# Maturing a binder for a phage head-to-tail stopper

The target is a head-to-tail stopper from an unclassified member of the Caudoviricetes, the tailed phages.

Target sequence: MQTITATIESVTRGKNTKSGNPNLTVEVLTSSEPYPGRATFKVRNDSFLASRIVNGEFDDGEPRVFALTRAGRLDFEVV

Starting binder sequence: MSAREIFEKVAKRAIEIAKKFGFDKVEITEYADEDGMPVYKLVATKGDEVLIVRYSDEAGFMLAVKGPDELYDEVLKVIEEVEAQ

This is the structural model for those sequences.
Amino acid sequence: MQTITATIESVTRGKNTKSGNPNLTVEVLTSSEPYPGRATFKVRNDSFLASRIVNGEFDDGEPRVFALTRAGRLDFEVV
Amino acid sequence: MSAREIFEKVAKRAIEIAKKFGFDKVEITEYADEDGMPVYKLVATKGDEVLIVRYSDEAGFMLAVKGPDELYDEVLKVIEEVEAQ
């Protein structure tokens, strides 16, 4: 399981998925390999994480650990 | 247009930009995602500085930069231009 430690700095919504949910892109600051520094990631479509992001759960600026899909989307928060 | 062609449109320009910033090592790799679909990844380095561009049809483009903010901004602009096509 690949993870990153990152702070979400901004969220951009793209075209909705076929299910009507937003297609999200996040910009992050990451301190962890393999993606050190400033990065963008897509979020797994129709995921619980996508709903949490839209609902503002990561707006506090705290660093979080996220798992990535093998394709490289943010998948879920590791607690 | 194929995932390789989409990736290469960004990668060609990203390499040119990275060389402008003094990046001297470039590596491109290909691997499969969870469903067996191709993922293309560019890694450019200059000492401790790193540029990563990754593309697949499933995940779209990912950009990461440890280095100058201008490098990030220029490559992000290329990605946005290609995505708008």

Every structure here is computed, and every change in binding reflects a structure prediction model's score for that variant's interface, not a measurement.

## Helix 2 and strand 3

The first mutant, made on the starting design as template, carries three mutations: lysine in place of Ala32, tyrosine in place of Asp69 and aspartate in place of Tyr72. Together they are predicted to weaken binding to the target. In the template, Ala32 on strand 1 makes a backbone hydrogen bond to the target's Arg70, and Tyr72 on helix 2 lies against the target's Arg38 and Ala39. Asp69, also on helix 2, only grazes Arg38. The model settles on no reliable placement for any of the three new side chains, so the loss can't be assigned to one of them. The template stays as it was.

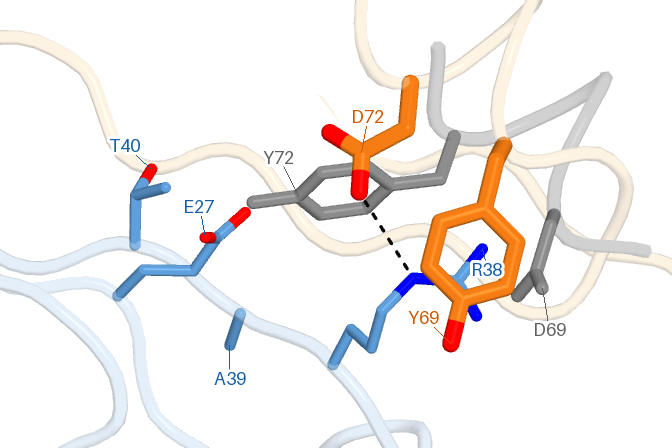
Aspartate in place of Tyr72 and tyrosine in place of Asp69, with the old side chains in gray, the new ones in orange, and the target's Glu27, Arg38, Ala39 and Thr40 in blue. Throughout, dashed lines are the polar contacts of just the one model drawn; the text follows the consensus of the predictions, so the two can differ.

The next mutant has a single mutation on strand 3, valine in place of Ile52. Compared with the template, it is predicted to be equivalent. Ile52 rests against the target's Tyr35, while the shorter valine keeps no lasting contact there. Both side chains are nonpolar, and the missing contact appears to cost little. The template keeps its isoleucine.

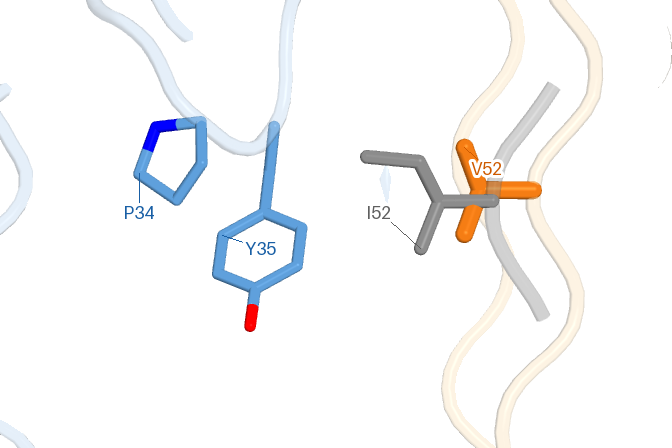
Valine in place of Ile52, near the target's Pro34 and Tyr35.

Back on helix 2, the mutation is glutamine in place of Tyr72, this time alone. If tested, this mutant should come out behind the template, according to the model. The tyrosine lies against the target's Arg38 and Ala39; the glutamine has no dependable modelled position. A likely reason is that glutamine lacks the broad aromatic ring that covers this surface. Tyr72 stays in the template.

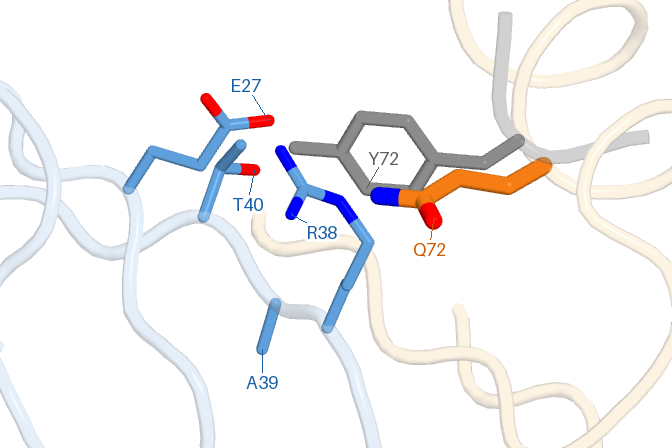
Glutamine in place of Tyr72, near the target's Glu27, Arg38, Ala39 and Thr40.

## The loop before strand 4, and helix 2

Three mutations come together here: threonine in place of Ala32, glutamate in place of Asp57 and glycine in place of Ala59. The set is predicted to strengthen binding to the target by a large margin. The contacts don't explain why. Ala32 gives up its backbone hydrogen bond to the target's Arg70, and residue 57, in the loop, has no lasting target contact before or after. Ala59 lies against the target's Ala71, whereas Gly59 only skims Lys42, Ala71 and Arg73. Elsewhere, the binder's Leu76 gains contact with the target's Thr40 and Ala64 loses contact with Ala39. No single mutation can take the credit, but all three are carried forward in the new template.

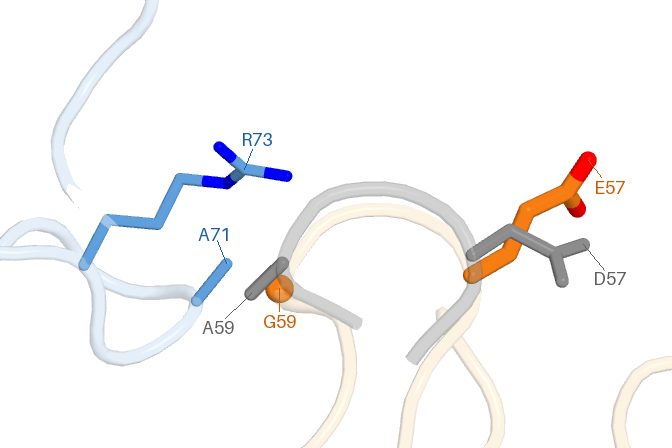
Glycine in place of Ala59 and glutamate in place of Asp57, near the target's Ala71 and Arg73.

The next mutation puts glutamate in place of Tyr72. Compared with the template, the mutant is predicted to be far worse. In this template, Tyr72 hydrogen-bonds to the target's Glu27 and lies against Glu27, Arg38, Ala39 and Thr40. The glutamate can't be placed with confidence. As with glutamine, the aromatic surface is gone, which probably matters more than any attraction between the new negative charge and Arg38. The template keeps Tyr72.

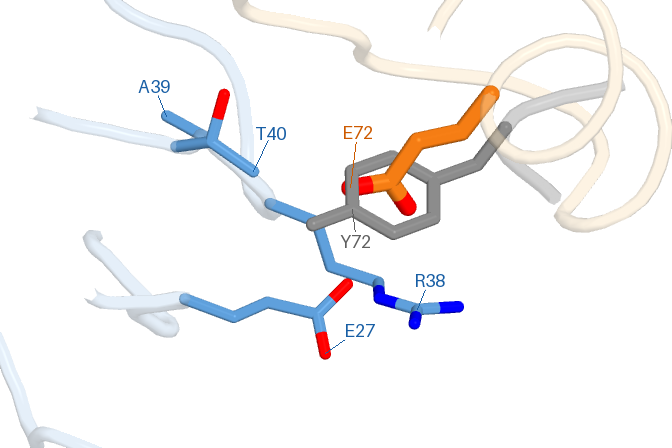
Glutamate in place of Tyr72, near the target's Glu27, Arg38, Ala39 and Thr40.

On strand 4, the mutation is arginine in place of Lys66. If tested, it should come out about level with the template, by the model's estimate. Both side chains rest against the target's Pro36, and both carry a positive charge, so little seems to change. Lys66 remains in the template.

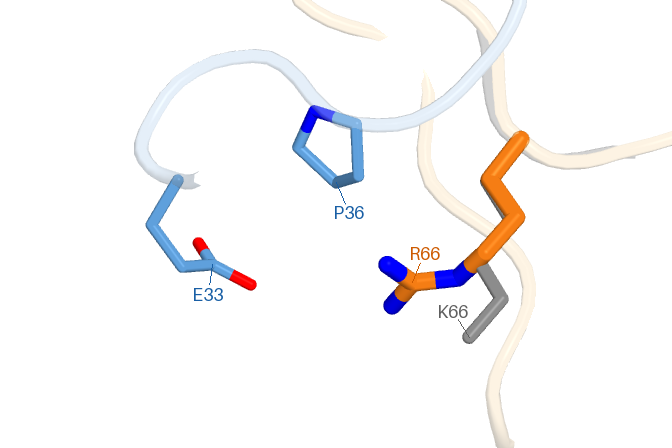
Arginine in place of Lys66, near the target's Glu33 and Pro36.

In the loop, aspartate now takes the place of Gly59. This mutation is predicted to weaken binding to the target severely. The glycine lightly touches the target's Lys42, Ala71 and Arg73, while the aspartate has no trustworthy modelled position. A negative charge might seem welcome beside Lys42 and Arg73, so charge alone doesn't account for the loss. The added size of the side chain may be the problem. Gly59 stays.

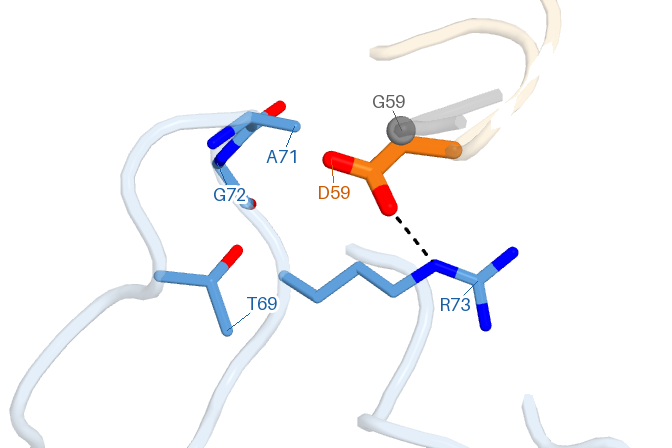
Aspartate in place of Gly59, near the target's Thr69, Ala71, Gly72 and Arg73.

## Strand 4 and its approach

The mutation here is tyrosine in place of Met62, on strand 4. Compared with the template, the mutant is predicted to be far worse. Met62 lies against both Tyr35 and Phe41 of the target; the new tyrosine keeps only Phe41. The binder's neighbouring Ala64 also loses its contact with Tyr35. The larger, stiffer ring probably fits this nonpolar patch less well than flexible methionine does. The template retains Met62.

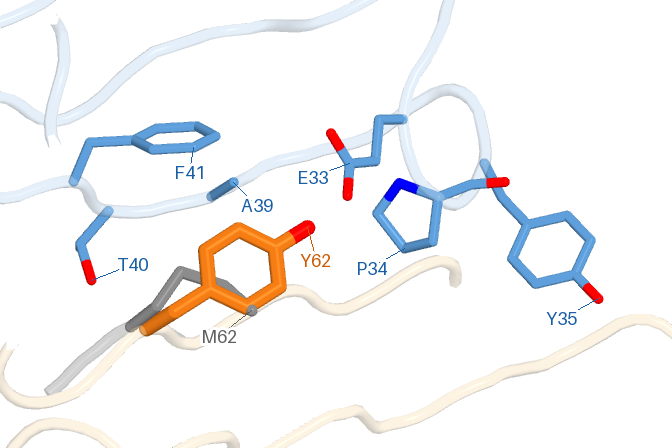
Tyrosine in place of Met62, near the target's Glu33, Pro34, Tyr35, Ala39, Thr40 and Phe41.

Another triple mutant has leucine in place of Phe61 on strand 4, and histidine in place of Asp69 and methionine in place of Leu76, both on helix 2. If tested, it should come out behind the template, the model suggests. Residue 61 touches the target only lightly in either form, and residue 76 lies against Thr40 in both. The clearest change is at position 69, where aspartate's salt bridge with the target's Arg38 gives way to plain contact. The binder's Asp73 loses its salt bridge with Arg38 too, while Ala64 gains contact with Ala39. Weaker charge pairing may contribute, but the three mutations aren't separated. None is kept.

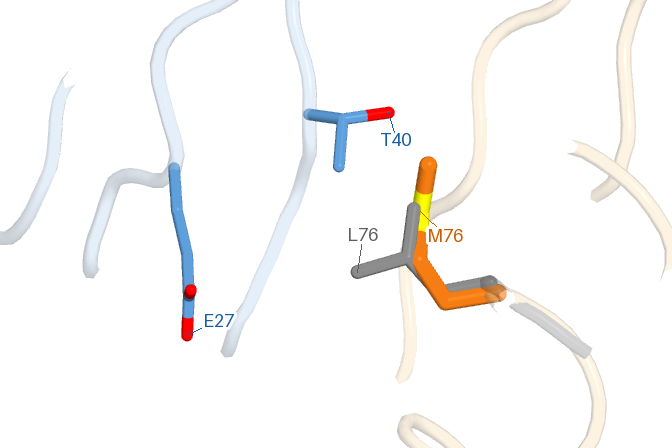
Methionine in place of Leu76, near the target's Glu27 and Thr40.

Just before strand 4, tyrosine takes the place of Gly60. The mutation is predicted to weaken binding to the target by a large margin, although it adds contacts. Gly60 only brushes Lys42 and Arg73, whereas the tyrosine lies against Phe41, Lys42, Ala71 and Gly72 and hydrogen-bonds to the backbone of Lys42 and Gly72. In exchange, the binder loses Glu34's salt bridge with Arg70 and the backbone hydrogen bonds from Glu58 to Arg73 and from Leu63 to Thr40. The bulky side chain probably disturbs its surroundings more than its own contacts repay. Gly60 stays in the template.

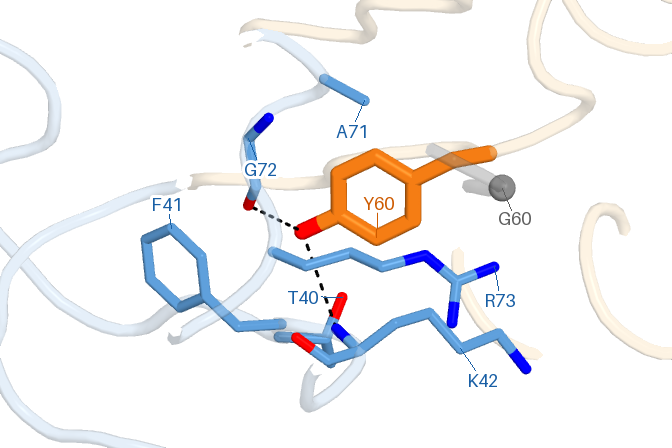
Tyrosine in place of Gly60, near the target's Thr40, Phe41, Lys42, Ala71, Gly72 and Arg73.

## Strand 3, the Glu34 loop and helix 2

On strand 3, the mutation is valine in place of Arg54. Compared with the template, the mutant is predicted to be far better. Both side chains touch the target's Tyr35 and Ala71 only lightly, so the direct contacts say little. The surroundings change more. Glu34 and Asp35 of the binder lose their salt bridges with Arg70, and Glu58 leaves Ala71. Meanwhile, the side chains of Tyr31 and Glu34 form hydrogen bonds to Arg70's backbone, as does the backbone of Thr32. A small nonpolar side chain may simply suit the area around Tyr35 better than a long charged one. Val54 is carried forward in the new template.

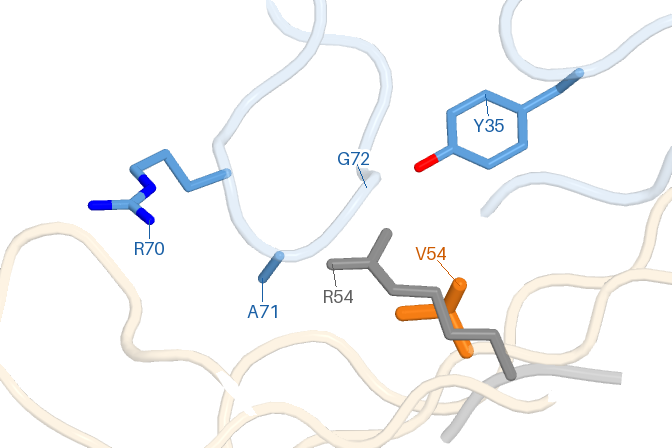
Valine in place of Arg54, near the target's Tyr35, Arg70, Ala71 and Gly72.

A further triple mutant has glutamine in place of Phe61, glutamate in place of Val65 and aspartate in place of Tyr72. If tested, it should come out far behind the template, by prediction. Phe61 barely meets Lys42, but Val65 on strand 4 pairs backbone to backbone with the target's Arg38. Tyr72 hydrogen-bonds to Glu27 and Thr40 and lies against Arg38 and Ala39. None of the replacements has a reliable modelled position. Losing the ring at position 72 fits the earlier single mutants, but the shares of the other two can't be separated. The template is unchanged.

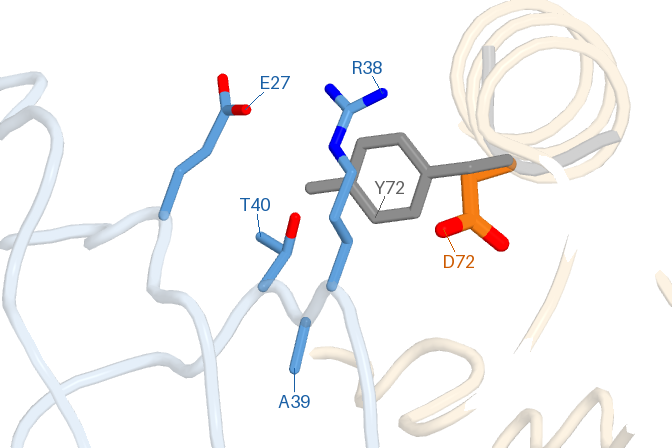
Aspartate in place of Tyr72, with the mutant laid onto the earlier design's pose, near the target's Glu27, Arg38, Ala39 and Thr40.

In the loop after strand 1, arginine takes the place of Glu34. The mutation is predicted to weaken binding to the target drastically. Glu34 lies against the target's Arg70 and hydrogen-bonds to its backbone. The new arginine still lies there, but now sets one positive charge close to another, and repulsion is the likely reason for the loss. Hydrogen bonds from Tyr31 and Thr32 to Arg70, and from Gly59 to Arg73, disappear as well. Glu34 remains.

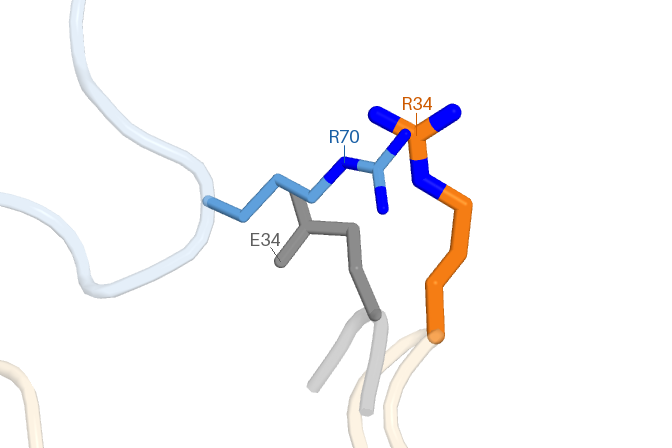
Arginine in place of Glu34, with the old binder laid onto the new pose, near the target's Arg70.

## Strand 4, the Glu58 loop and helix 2

On strand 4, the mutation is glycine in place of Leu63. Compared with the template, the mutant is predicted to be worse. The backbone pairing with the target's Thr40 survives, so the loss must lie elsewhere. Val50 leaves Pro36, Gly59 loses its backbone hydrogen bond to Arg73, and Tyr72 loses its hydrogen bond to Thr40. New contacts from Glu58 to Ala71 and from Leu76 to Thr40 don't appear to make up for this. Removing leucine's bulk probably weakens support for the neighbouring residues. Leu63 stays.

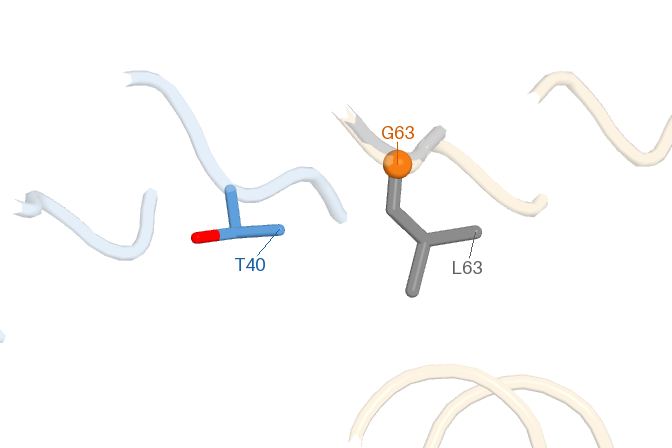
Glycine in place of Leu63, near the target's Thr40.

One position earlier, leucine takes the place of Met62. If tested, this mutant should come out ahead of the template, the model predicts. Methionine lies against Tyr35 and Phe41; leucine keeps both and adds Gly72, while the binder's Val54 now rests against Tyr35. Leucine's compact, nonpolar shape seems to suit this patch. Leu62 is carried forward in the new template.

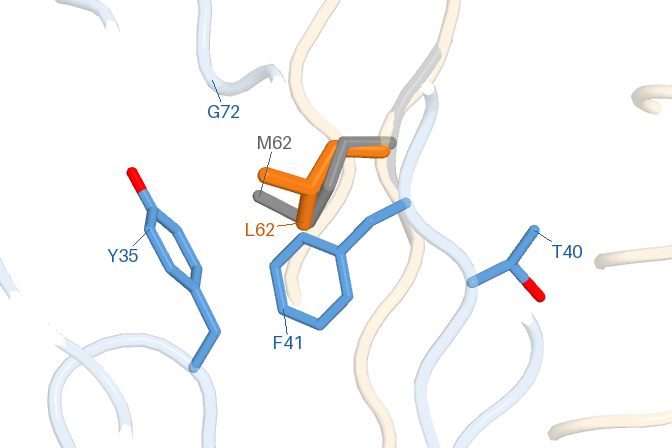
Leucine in place of Met62, near the target's Tyr35, Thr40, Phe41 and Gly72.

In the loop before strand 4, the mutation is glutamine in place of Glu58. It is predicted to leave binding to the target about the same. Residue 58 holds Arg73 through a backbone hydrogen bond, which survives the change of side chain. The template keeps Glu58.

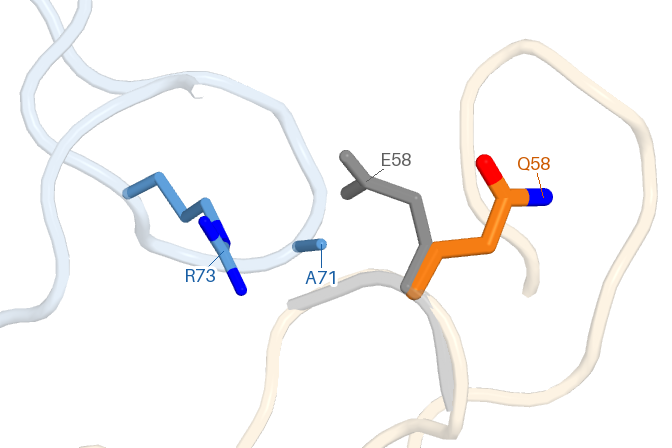
Glutamine in place of Glu58, near the target's Ala71 and Arg73.

On helix 2, valine takes the place of Asp73. Compared with the template, the mutant is predicted to be roughly equivalent. Aspartate's salt bridge with the target's Arg38 is reduced to a glancing touch. Asp69 also pairs with Arg38, which may be why the loss costs so little. Asp73 stays in the template.

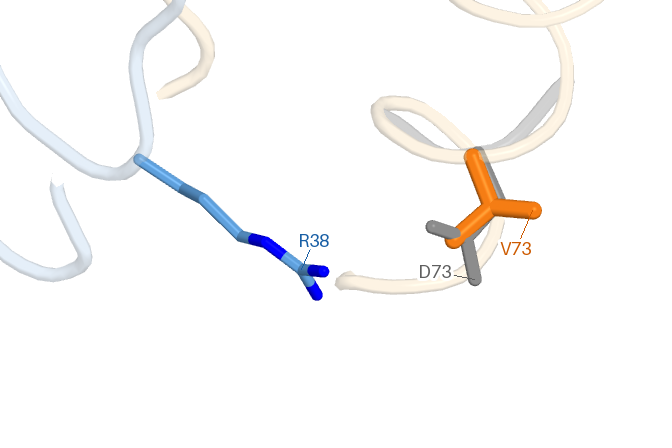
Valine in place of Asp73, near the target's Arg38.

Position 58 now receives lysine in place of Glu58, reversing the charge. If tested, this mutant should come out about level with the template, the model indicates. The backbone hydrogen bond to Arg73 is again intact, which suggests that the side chain matters little here, even with a positive charge. Glu58 remains.

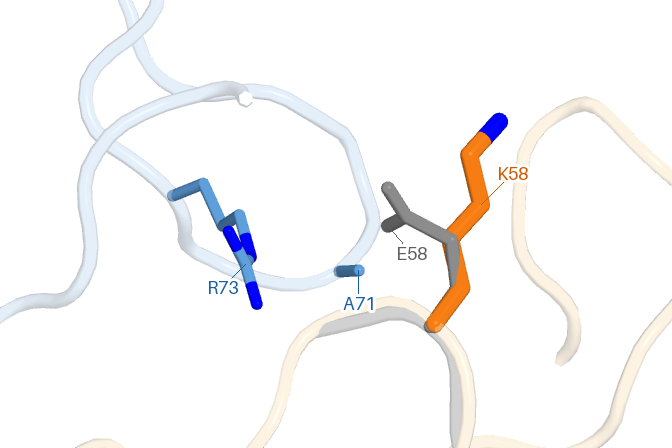
Lysine in place of Glu58, near the target's Ala71 and Arg73.

On strand 4, phenylalanine takes the place of Leu62. The mutation is predicted to weaken binding to the target by a large margin. Both side chains lie against Tyr35, Phe41 and Gly72, but with phenylalanine the binder's Val50 leaves Pro36 and Val54 leaves Tyr35. The larger ring probably crowds out this neighbouring nonpolar contact. Leu62 stays in the template.

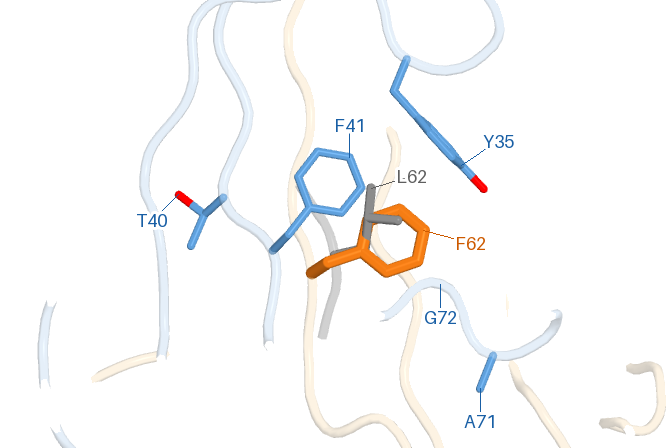
Phenylalanine in place of Leu62, near the target's Tyr35, Thr40, Phe41, Ala71 and Gly72.

## The final complex

The best design overall is the template with Leu62. It differs from the starting design by Thr32, Val54, Glu57, Gly59 and Leu62, and its predicted binding is far better.

Final binder sequence: MSAREIFEKVAKRAIEIAKKFGFDKVEITEYTDEDGMPVYKLVATKGDEVLIVVYSEEGGFLLAVKGPDELYDEVLKVIEEVEAQ

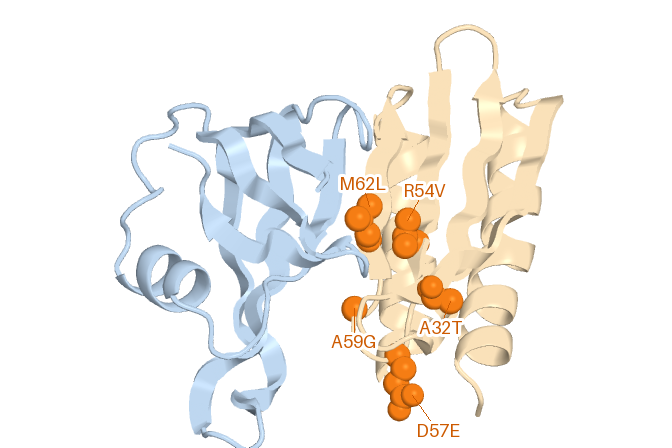
The whole final complex, with the target in pale blue, the binder in pale orange, and the side chains that differ from the start as orange spheres.

## What this target wants from a binder

The predictions favor a compact nonpolar surface against the target's Tyr35, Pro36 and Phe41. Position 62 is its most sensitive point: leucine is preferred to methionine, and the aromatic rings tried there cost a great deal. Valine at 54 is strongly favored over arginine, while position 52 accepts isoleucine or valine.

Position 72 calls for tyrosine, whose ring covers Arg38 and Ala39 and whose hydrogen bonds reach Glu27 and Thr40. Glutamine and glutamate each fail to replace it in the predictions, and aspartate appears only in losing combinations.

Near Arg70, position 34 needs a negative side chain and should not carry a positive one. Arg38 is met by Asp69 and Asp73. Asp73 can be replaced at little predicted cost, while Asp69 was changed only alongside other residues, so its own value is unsettled.

Strand 4 pairs its backbone with the target's Arg38 and Thr40, and leucine at 63 is better kept than cut to glycine. In the loop before it, the predictions favor glycine at 59 over aspartate and glycine at 60 over tyrosine. Whether glycine at 59 beats alanine was never isolated, nor were the separate effects of Thr32 and Glu57. Positions 58 and 66 are forgiving: the first works through its backbone, and the second accepts either lysine or arginine.

The broad caution is to avoid bulk where the binder passes close to the target, and to judge a new side chain by what its neighbours lose as well as by what it touches.